A phenylalanine, its aromatic ring set between two arginines on a helix, is the most distinctive residue of the site examined here. The target is a DUF86 domain-containing protein from Brevundimonas, possibly a single domain of it, and the binder is a 121-residue nanobody.

Target sequence: MSRRPVRALLQDIVDYGEEAVATVADLDGDAILAERFREHAVLRTVQIVGEASAQILQVRPQGIEGLALRDAAGLRNILVHGYAKARMDRVVIIVRRDVVALVNAAKAALATGEDYE

Starting nanobody: EVQLVESGGGLVQPGGSLTLSCAASGFTFSKYPLAWYRQAPGKKRELVAGIFPNGFTFYADSVKGRFTISRDNAKNSVYLQMNSLRAEDTAVYYCAAGDLRRSPKKSRYYWGQGTLVTVSS

Structure prediction before any mutation:
């Protein structure tokens, strides 16, 4: 299995994290669950952010300063459908708070020019 | 004006294959998530597959492993490759584009006119 460069994984966090944030928009869990295309989009993009975070930690067990990669790696196990309102409301909070922070930190890491290998 | 035009439907035997195409115009195709929906007679319209600008895809459980969605941004087109077709896949198939980056009240959803797929012996 080929390993992707850490900078590519950081770019995935930015790209998919921004997609998750945009797709959540100003909605609550009920509004997201009412539209299956959106529900899938939110859950899958968050899952991809989690997987990218986990892969960075495989290369760099110490992580990257400013990035909460260990917490984010837990998102790779998120289920893609069958959510109740309360669970989706929790996902919305994670996206608006934790994913936003991770995206901003990933952008800052990319701006340094370091390859983090 | 936004247009989505499906093609490729037809009559096919169980186990057969079809490729649906959807040509889009009137919006910035590369920035929109695209989906295929279907509606069988007497049933509600259901999501079949979706694809996002970044290439991420998803599928309904009923078609996973048999259908593949793809997009070609240079041709403003989205495709649905349907393999191992079954009688329950018989439906009118619709291409859809939606701006999922906004709330449903502010979103713009565009639909094609549909293309009929009939799977029968």

All structures and outcomes here come from prediction rather than measurement. Each trial mutates the running best, initially the starting nanobody, which has no reliably predicted position on the target. CDR1, CDR2 and CDR3 are the nanobody's binding loops.

## Trial 1: R101Q/S103F

The binder bearing R101Q/S103F is predicted to engage the target less tightly than the running best does. CDR3 loses a positive charge and gains an aromatic ring, but neither design is placed reliably enough for contacts to explain the loss.

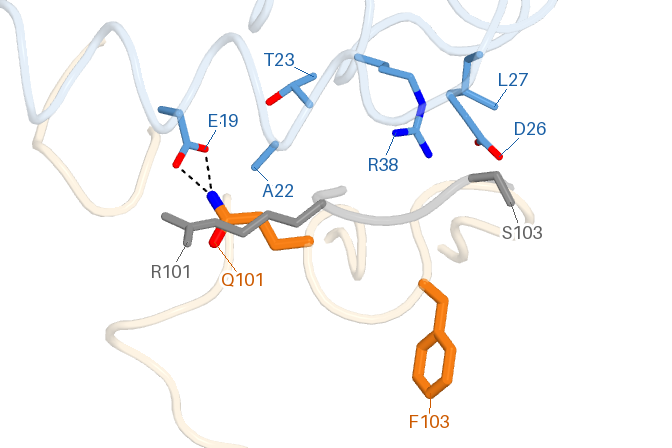
R101Q/S103F near target Glu19, Asp26 and Arg38, with old side chains gray, new ones orange and target residues blue. Each close-up shows one of several predicted models, with close polar atoms joined by dashes; the description keeps to bonds found in a majority of the models.

## Trial 2: L34M/F56V

L34M/F56V is flagged as leaving predicted affinity about the same. A flexible methionine enters CDR1 and a small branched side chain replaces a CDR2 ring. The binding geometry stays uncertain, and the pair is not kept.

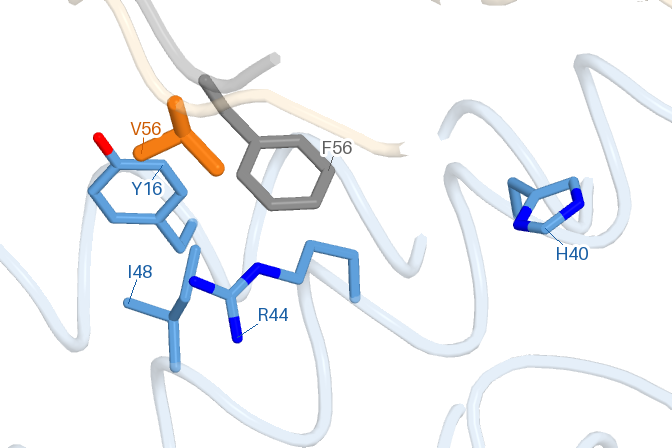
F56V with target Tyr16, His40, Arg44 and Ile48.

## Trial 3: D99E/P104Y

When D99E/P104Y is tried, modelled binding drops. The mutations lengthen an acidic side chain and remove a proline's backbone restraint in CDR3, with no dependable contacts to show which matters.

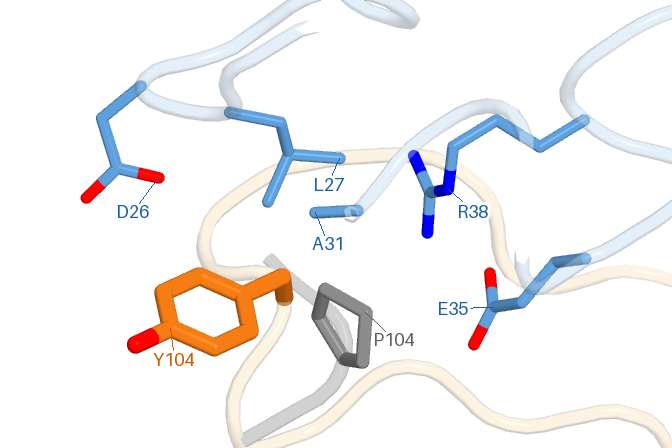
P104Y with target Asp26, Leu27, Glu35 and Arg38.

## Trial 4: P33N/S103T

With P33N/S103T, the computed association seems to hold. Neither the polar amide in CDR1 nor the extra methyl in CDR3 brings a settled placement, and the starting design stays.

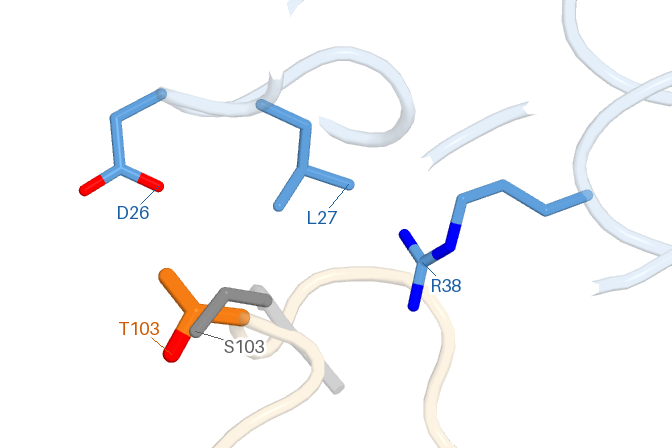
S103T with target Asp26, Leu27 and Arg38.

## Trial 5: D99Y/Y109P

The D99Y/Y109P binder is expected to hold the target less tightly than the running best does. CDR3 trades an acid for a ring and another ring for proline. Its contacts remain unresolved, leaving the cause open.

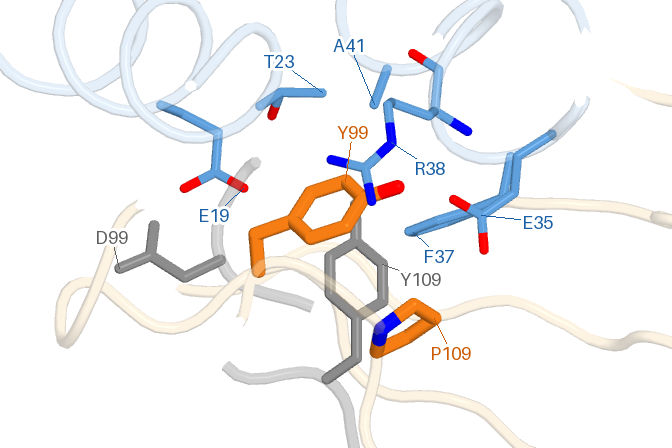
D99Y/Y109P near target Glu35, Phe37 and Arg38, with the old binder laid onto the new pose.

## Trial 6: F52Y/R102L

F52Y/R102L registers a predicted affinity loss. A hydroxyl is added to a CDR2 ring and a charged CDR3 residue turns hydrophobic, but there is no trustworthy interface against which to interpret either change.

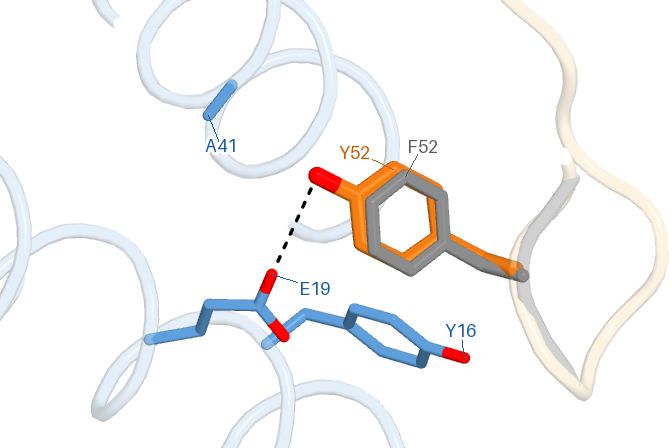
F52Y near target Tyr16, Glu19 and Ala41, with the old binder superposed on the new pose.

## Trial 7: R101I/P104H

On trying R101I/P104H, binding falls in the model. Binder Arg101 and Pro104 have each now been replaced in two losing pairs, though never alone, and contacts offer no explanation.

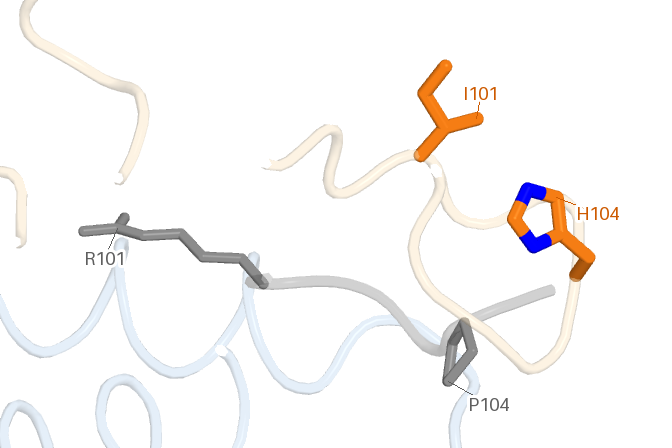
R101I/P104H, with the old binder laid onto the new pose and no target residue close enough to draw.

## Trial 8: F58W/Y109H

With F58W/Y109H, the predicted association seems to deteriorate. One ring grows in CDR2 and another shrinks in CDR3, while the binder's placement remains too doubtful to suggest why.

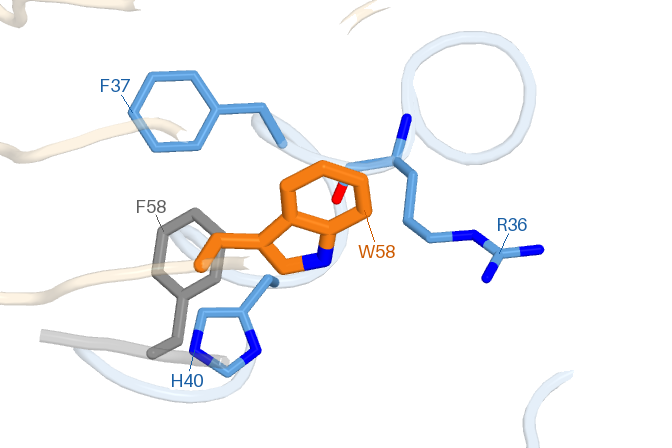
F58W with target Arg36, Phe37 and His40.

## Trial 9: L100V/P104L

The binder carrying L100V/P104L is computed to engage less tightly than the running best, still the starting design. Tyrosine, histidine and leucine at binder position 104 all accompany losses, hinting that proline helps shape CDR3, although no reliable structure supports this.

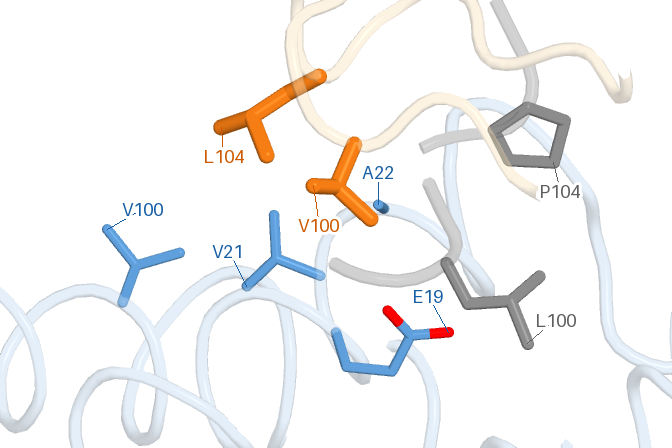
L100V/P104L near target Glu19, Val21 and Ala22, with the old binder overlaid on the new pose.

## Trial 10: Y59S/G98V

Y59S/G98V is flagged as a predicted affinity gain and becomes the running best. A defined binding pose appears for the first time. In CDR3, Val98 rests against target Phe37, while Ser59 in CDR2 only grazes target His40. Valine plausibly gives the target's ring a hydrophobic surface that glycine cannot, but removing the bulky tyrosine may also contribute.

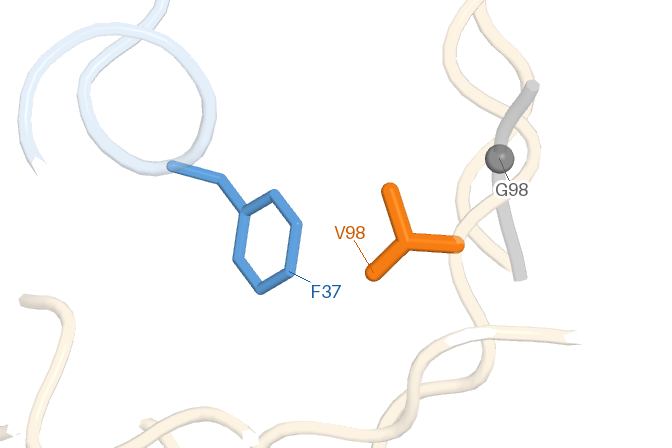
G98V with target Phe37.

## Trial 11: K105I/R108Y

When K105I/R108Y is tried, modelled binding rises, and both mutations carry forward. Neither original CDR3 residue has a stable target contact. Afterwards, Ile105 brushes target Leu27 and Tyr108 still has none.

The pose shifts, however. Binder Arg101 gains a salt bridge to target Glu19, and the backbones of binder Leu100 and Pro104 hydrogen-bond to target Arg38 and the Asp26 backbone, respectively. Binder Leu47, Phe52 and Phe58 lose their respective contacts with target His40, Glu19 and Ala41. The benefit may therefore be largely indirect, through a reseated CDR3.

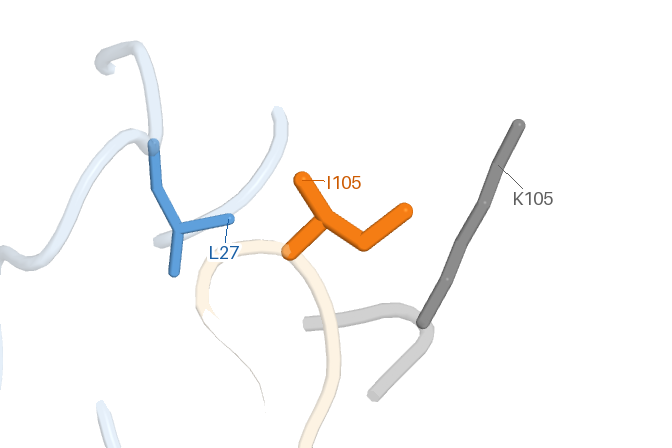
K105I near target Leu27, with the old binder laid onto the new pose.

## Trial 12: F52R/V98M/R101H

With F52R/V98M/R101H, the computed association seems to deteriorate sharply. Beforehand, binder Phe52 lies against target Phe37 and Ala41, binder Val98 meets that same ring, and binder Arg101 pairs with target Glu19 and touches Ala22. The variant has no reliable placement. Disturbing hydrophobic packing and a salt bridge together could account for this, but no single mutation can be blamed.

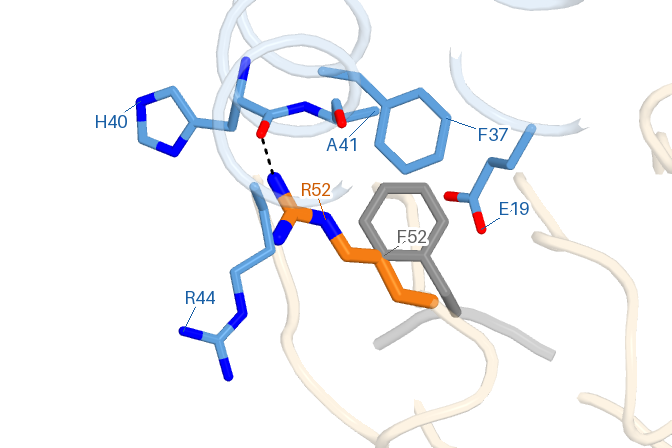
F52R with target Glu19, Phe37, Ala41 and Arg44.

## Trial 13: N54F/S107W

The binder bearing N54F/S107W is predicted to engage far less tightly than the running best does. Binder Asn54 initially contacts target Tyr16, and binder Ser107 hydrogen-bonds to target Glu35 and Arg38. The defined pose then disappears, perhaps because large rings fit poorly where small polar groups sit.

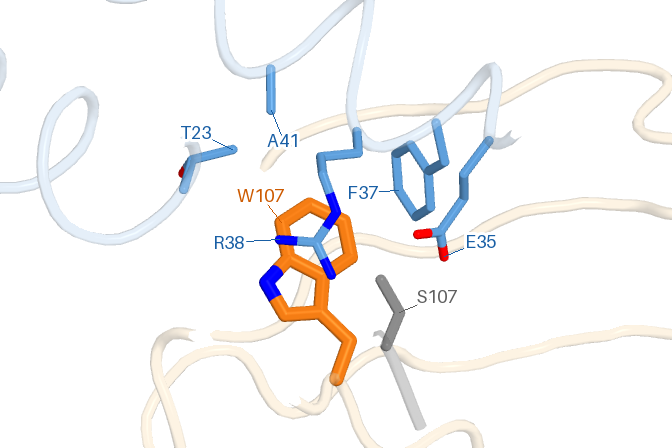
S107W with target Glu35, Phe37 and Arg38.

## Trial 14: F56G/L100S/R102K

F56G/L100S/R102K registers a predicted affinity gain and is adopted. Binder Phe56 leans on target Arg44 and Ile48, whereas Gly56 hydrogen-bonds through its backbone to target Tyr16. Binder Ser100 gives up leucine's packing and backbone bond with target Arg38, only skimming it and Ala22. Binder position 102 has no lasting contact either way.

Elsewhere, binder Leu47 regains target His40, and binder Phe52 exchanges target Phe37 for Tyr16 and Glu19, while the backbone bond to target Asp26 is lost. Smaller side chains may let CDR2 settle more favorably, though their effects are not separated.

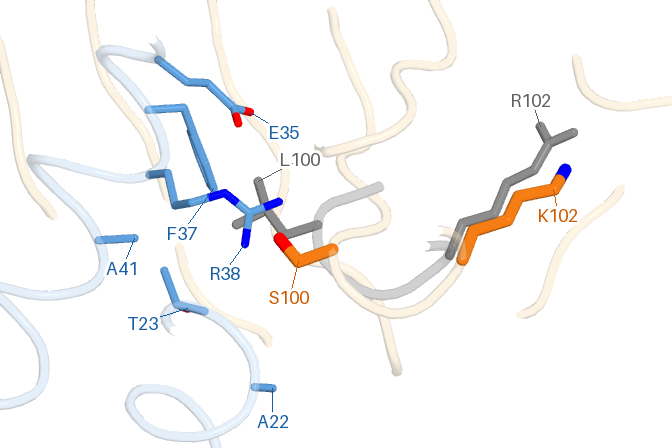
L100S/R102K with target Ala22, Glu35, Phe37 and Arg38.

## Trial 15: G55V/S107E

On trying G55V/S107E, modelled binding drops steeply. Binder Gly55 lightly touches target Tyr16 and binder Ser107 bonds to target Glu35 and Arg38, but the variant cannot be placed with confidence. Glutamate may be too long and be repelled by Glu35, or valine may strain a CDR2 conformation suited to glycine.

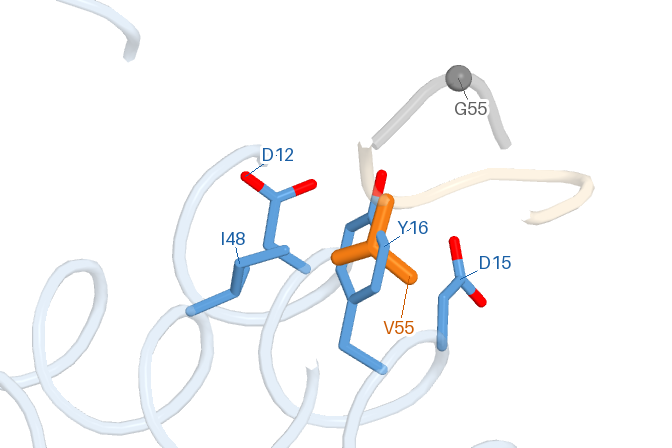
G55V near target Asp15, Tyr16 and Ile48, with the variant laid onto the earlier design's pose.

## Trial 16: L34M/T57A

With L34M/T57A, the predicted association seems to improve, and the pair joins the running best. Before and after, binder residue 34 makes marginal contact with target Phe37, and the backbone of binder residue 57 bonds to target Arg44. These unchanged contacts do not explain the gain. Binder Pro104 does recover its backbone bond to target Asp26, suggesting an indirect adjustment.

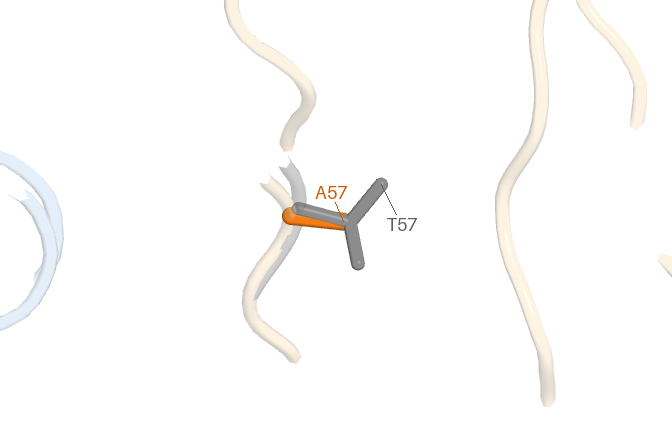
T57A, with no target residue near enough to draw.

## Trial 17: G50F/F52M

The G50F/F52M binder is expected to grip the target far less tightly than the running best does. Binder Gly50 just reaches target Phe37, and binder Phe52 nestles among target Tyr16, Glu19, Ala41, Arg44 and Thr45. In the variant's different pose, both new side chains meet another patch, around target Ala105 and Ala108. Added bulk at 50, loss of the ring at 52, or both may displace the binder.

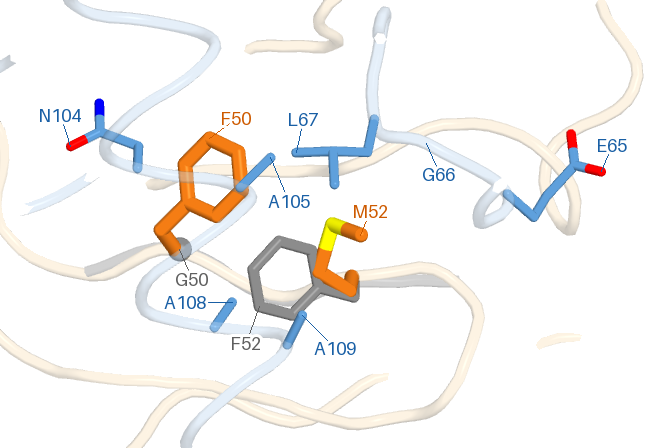
G50F/F52M near target Gly66, Asn104, Ala105 and Ala108, with the old binder superposed on the new pose.

## Trial 18: S107F/Y109R

S107F/Y109R is flagged as a predicted affinity loss. Binder Phe107 lies against target Glu35, Phe37 and Arg38 but lacks serine's hydrogen bonds. Binder Arg109 loses tyrosine's bond to target Glu35 and finds no stable partner, despite its complementary charge. Binder Pro104 also parts from target Asp26. Added packing apparently cannot replace well-placed hydrogen bonds here.

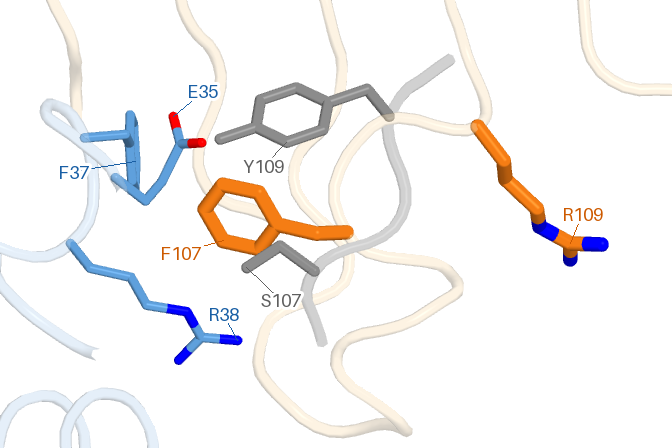
S107F/Y109R with target Glu35, Phe37 and Arg38.

## What the target wants from a binder

The best design comes from trial 16 and is predicted to bind far better than the start, with a confidently modelled interface. It carries L34M/F56G/T57A/Y59S/G98V/L100S/R102K/K105I/R108Y.

Final sequence: EVQLVESGGGLVQPGGSLTLSCAASGFTFSKYPMAWYRQAPGKKRELVAGIFPNGGAFSADSVKGRFTISRDNAKNSVYLQMNSLRAEDTAVYYCAAVDSRKSPIKSYYYWGQGTLVTVSS

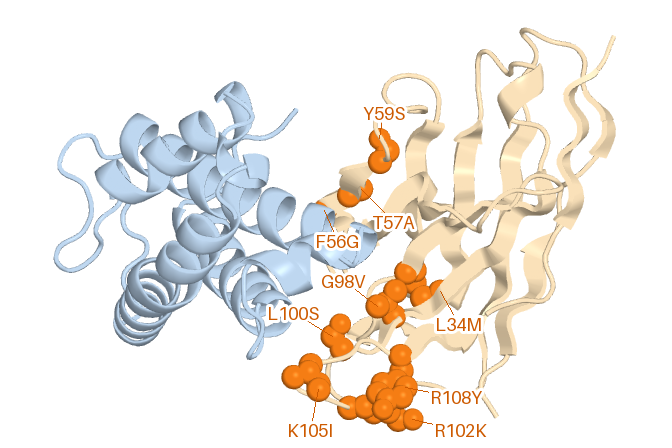
The final complex, with the target pale blue, the binder pale orange and side chains that differ from the start as orange spheres.

The predictions favor a hydrophobic cradle for target Phe37, formed by binder Pro33, Ala35, Phe58, Val98 and framework Leu47. In CDR2, they favor aromatic Phe52 against the target's helices, followed by small residues that hydrogen-bond: Asn54 to target Asp15 and Tyr16, and the Gly56 and Ala57 backbones to target Tyr16 and Arg44, respectively. In CDR3, they favor Pro104 beside target Asp26, aliphatic Ile105 against target Leu27, and hydroxyl-bearing Ser107 and Tyr109 at target Glu35, with the serine also bonding to target Arg38.

They disfavor larger side chains at binder position 107, added bulk at 50, 54 or 55, and replacement of Phe52, Pro104 or Tyr109. Each of these cautions is an inference from mutations made in combination.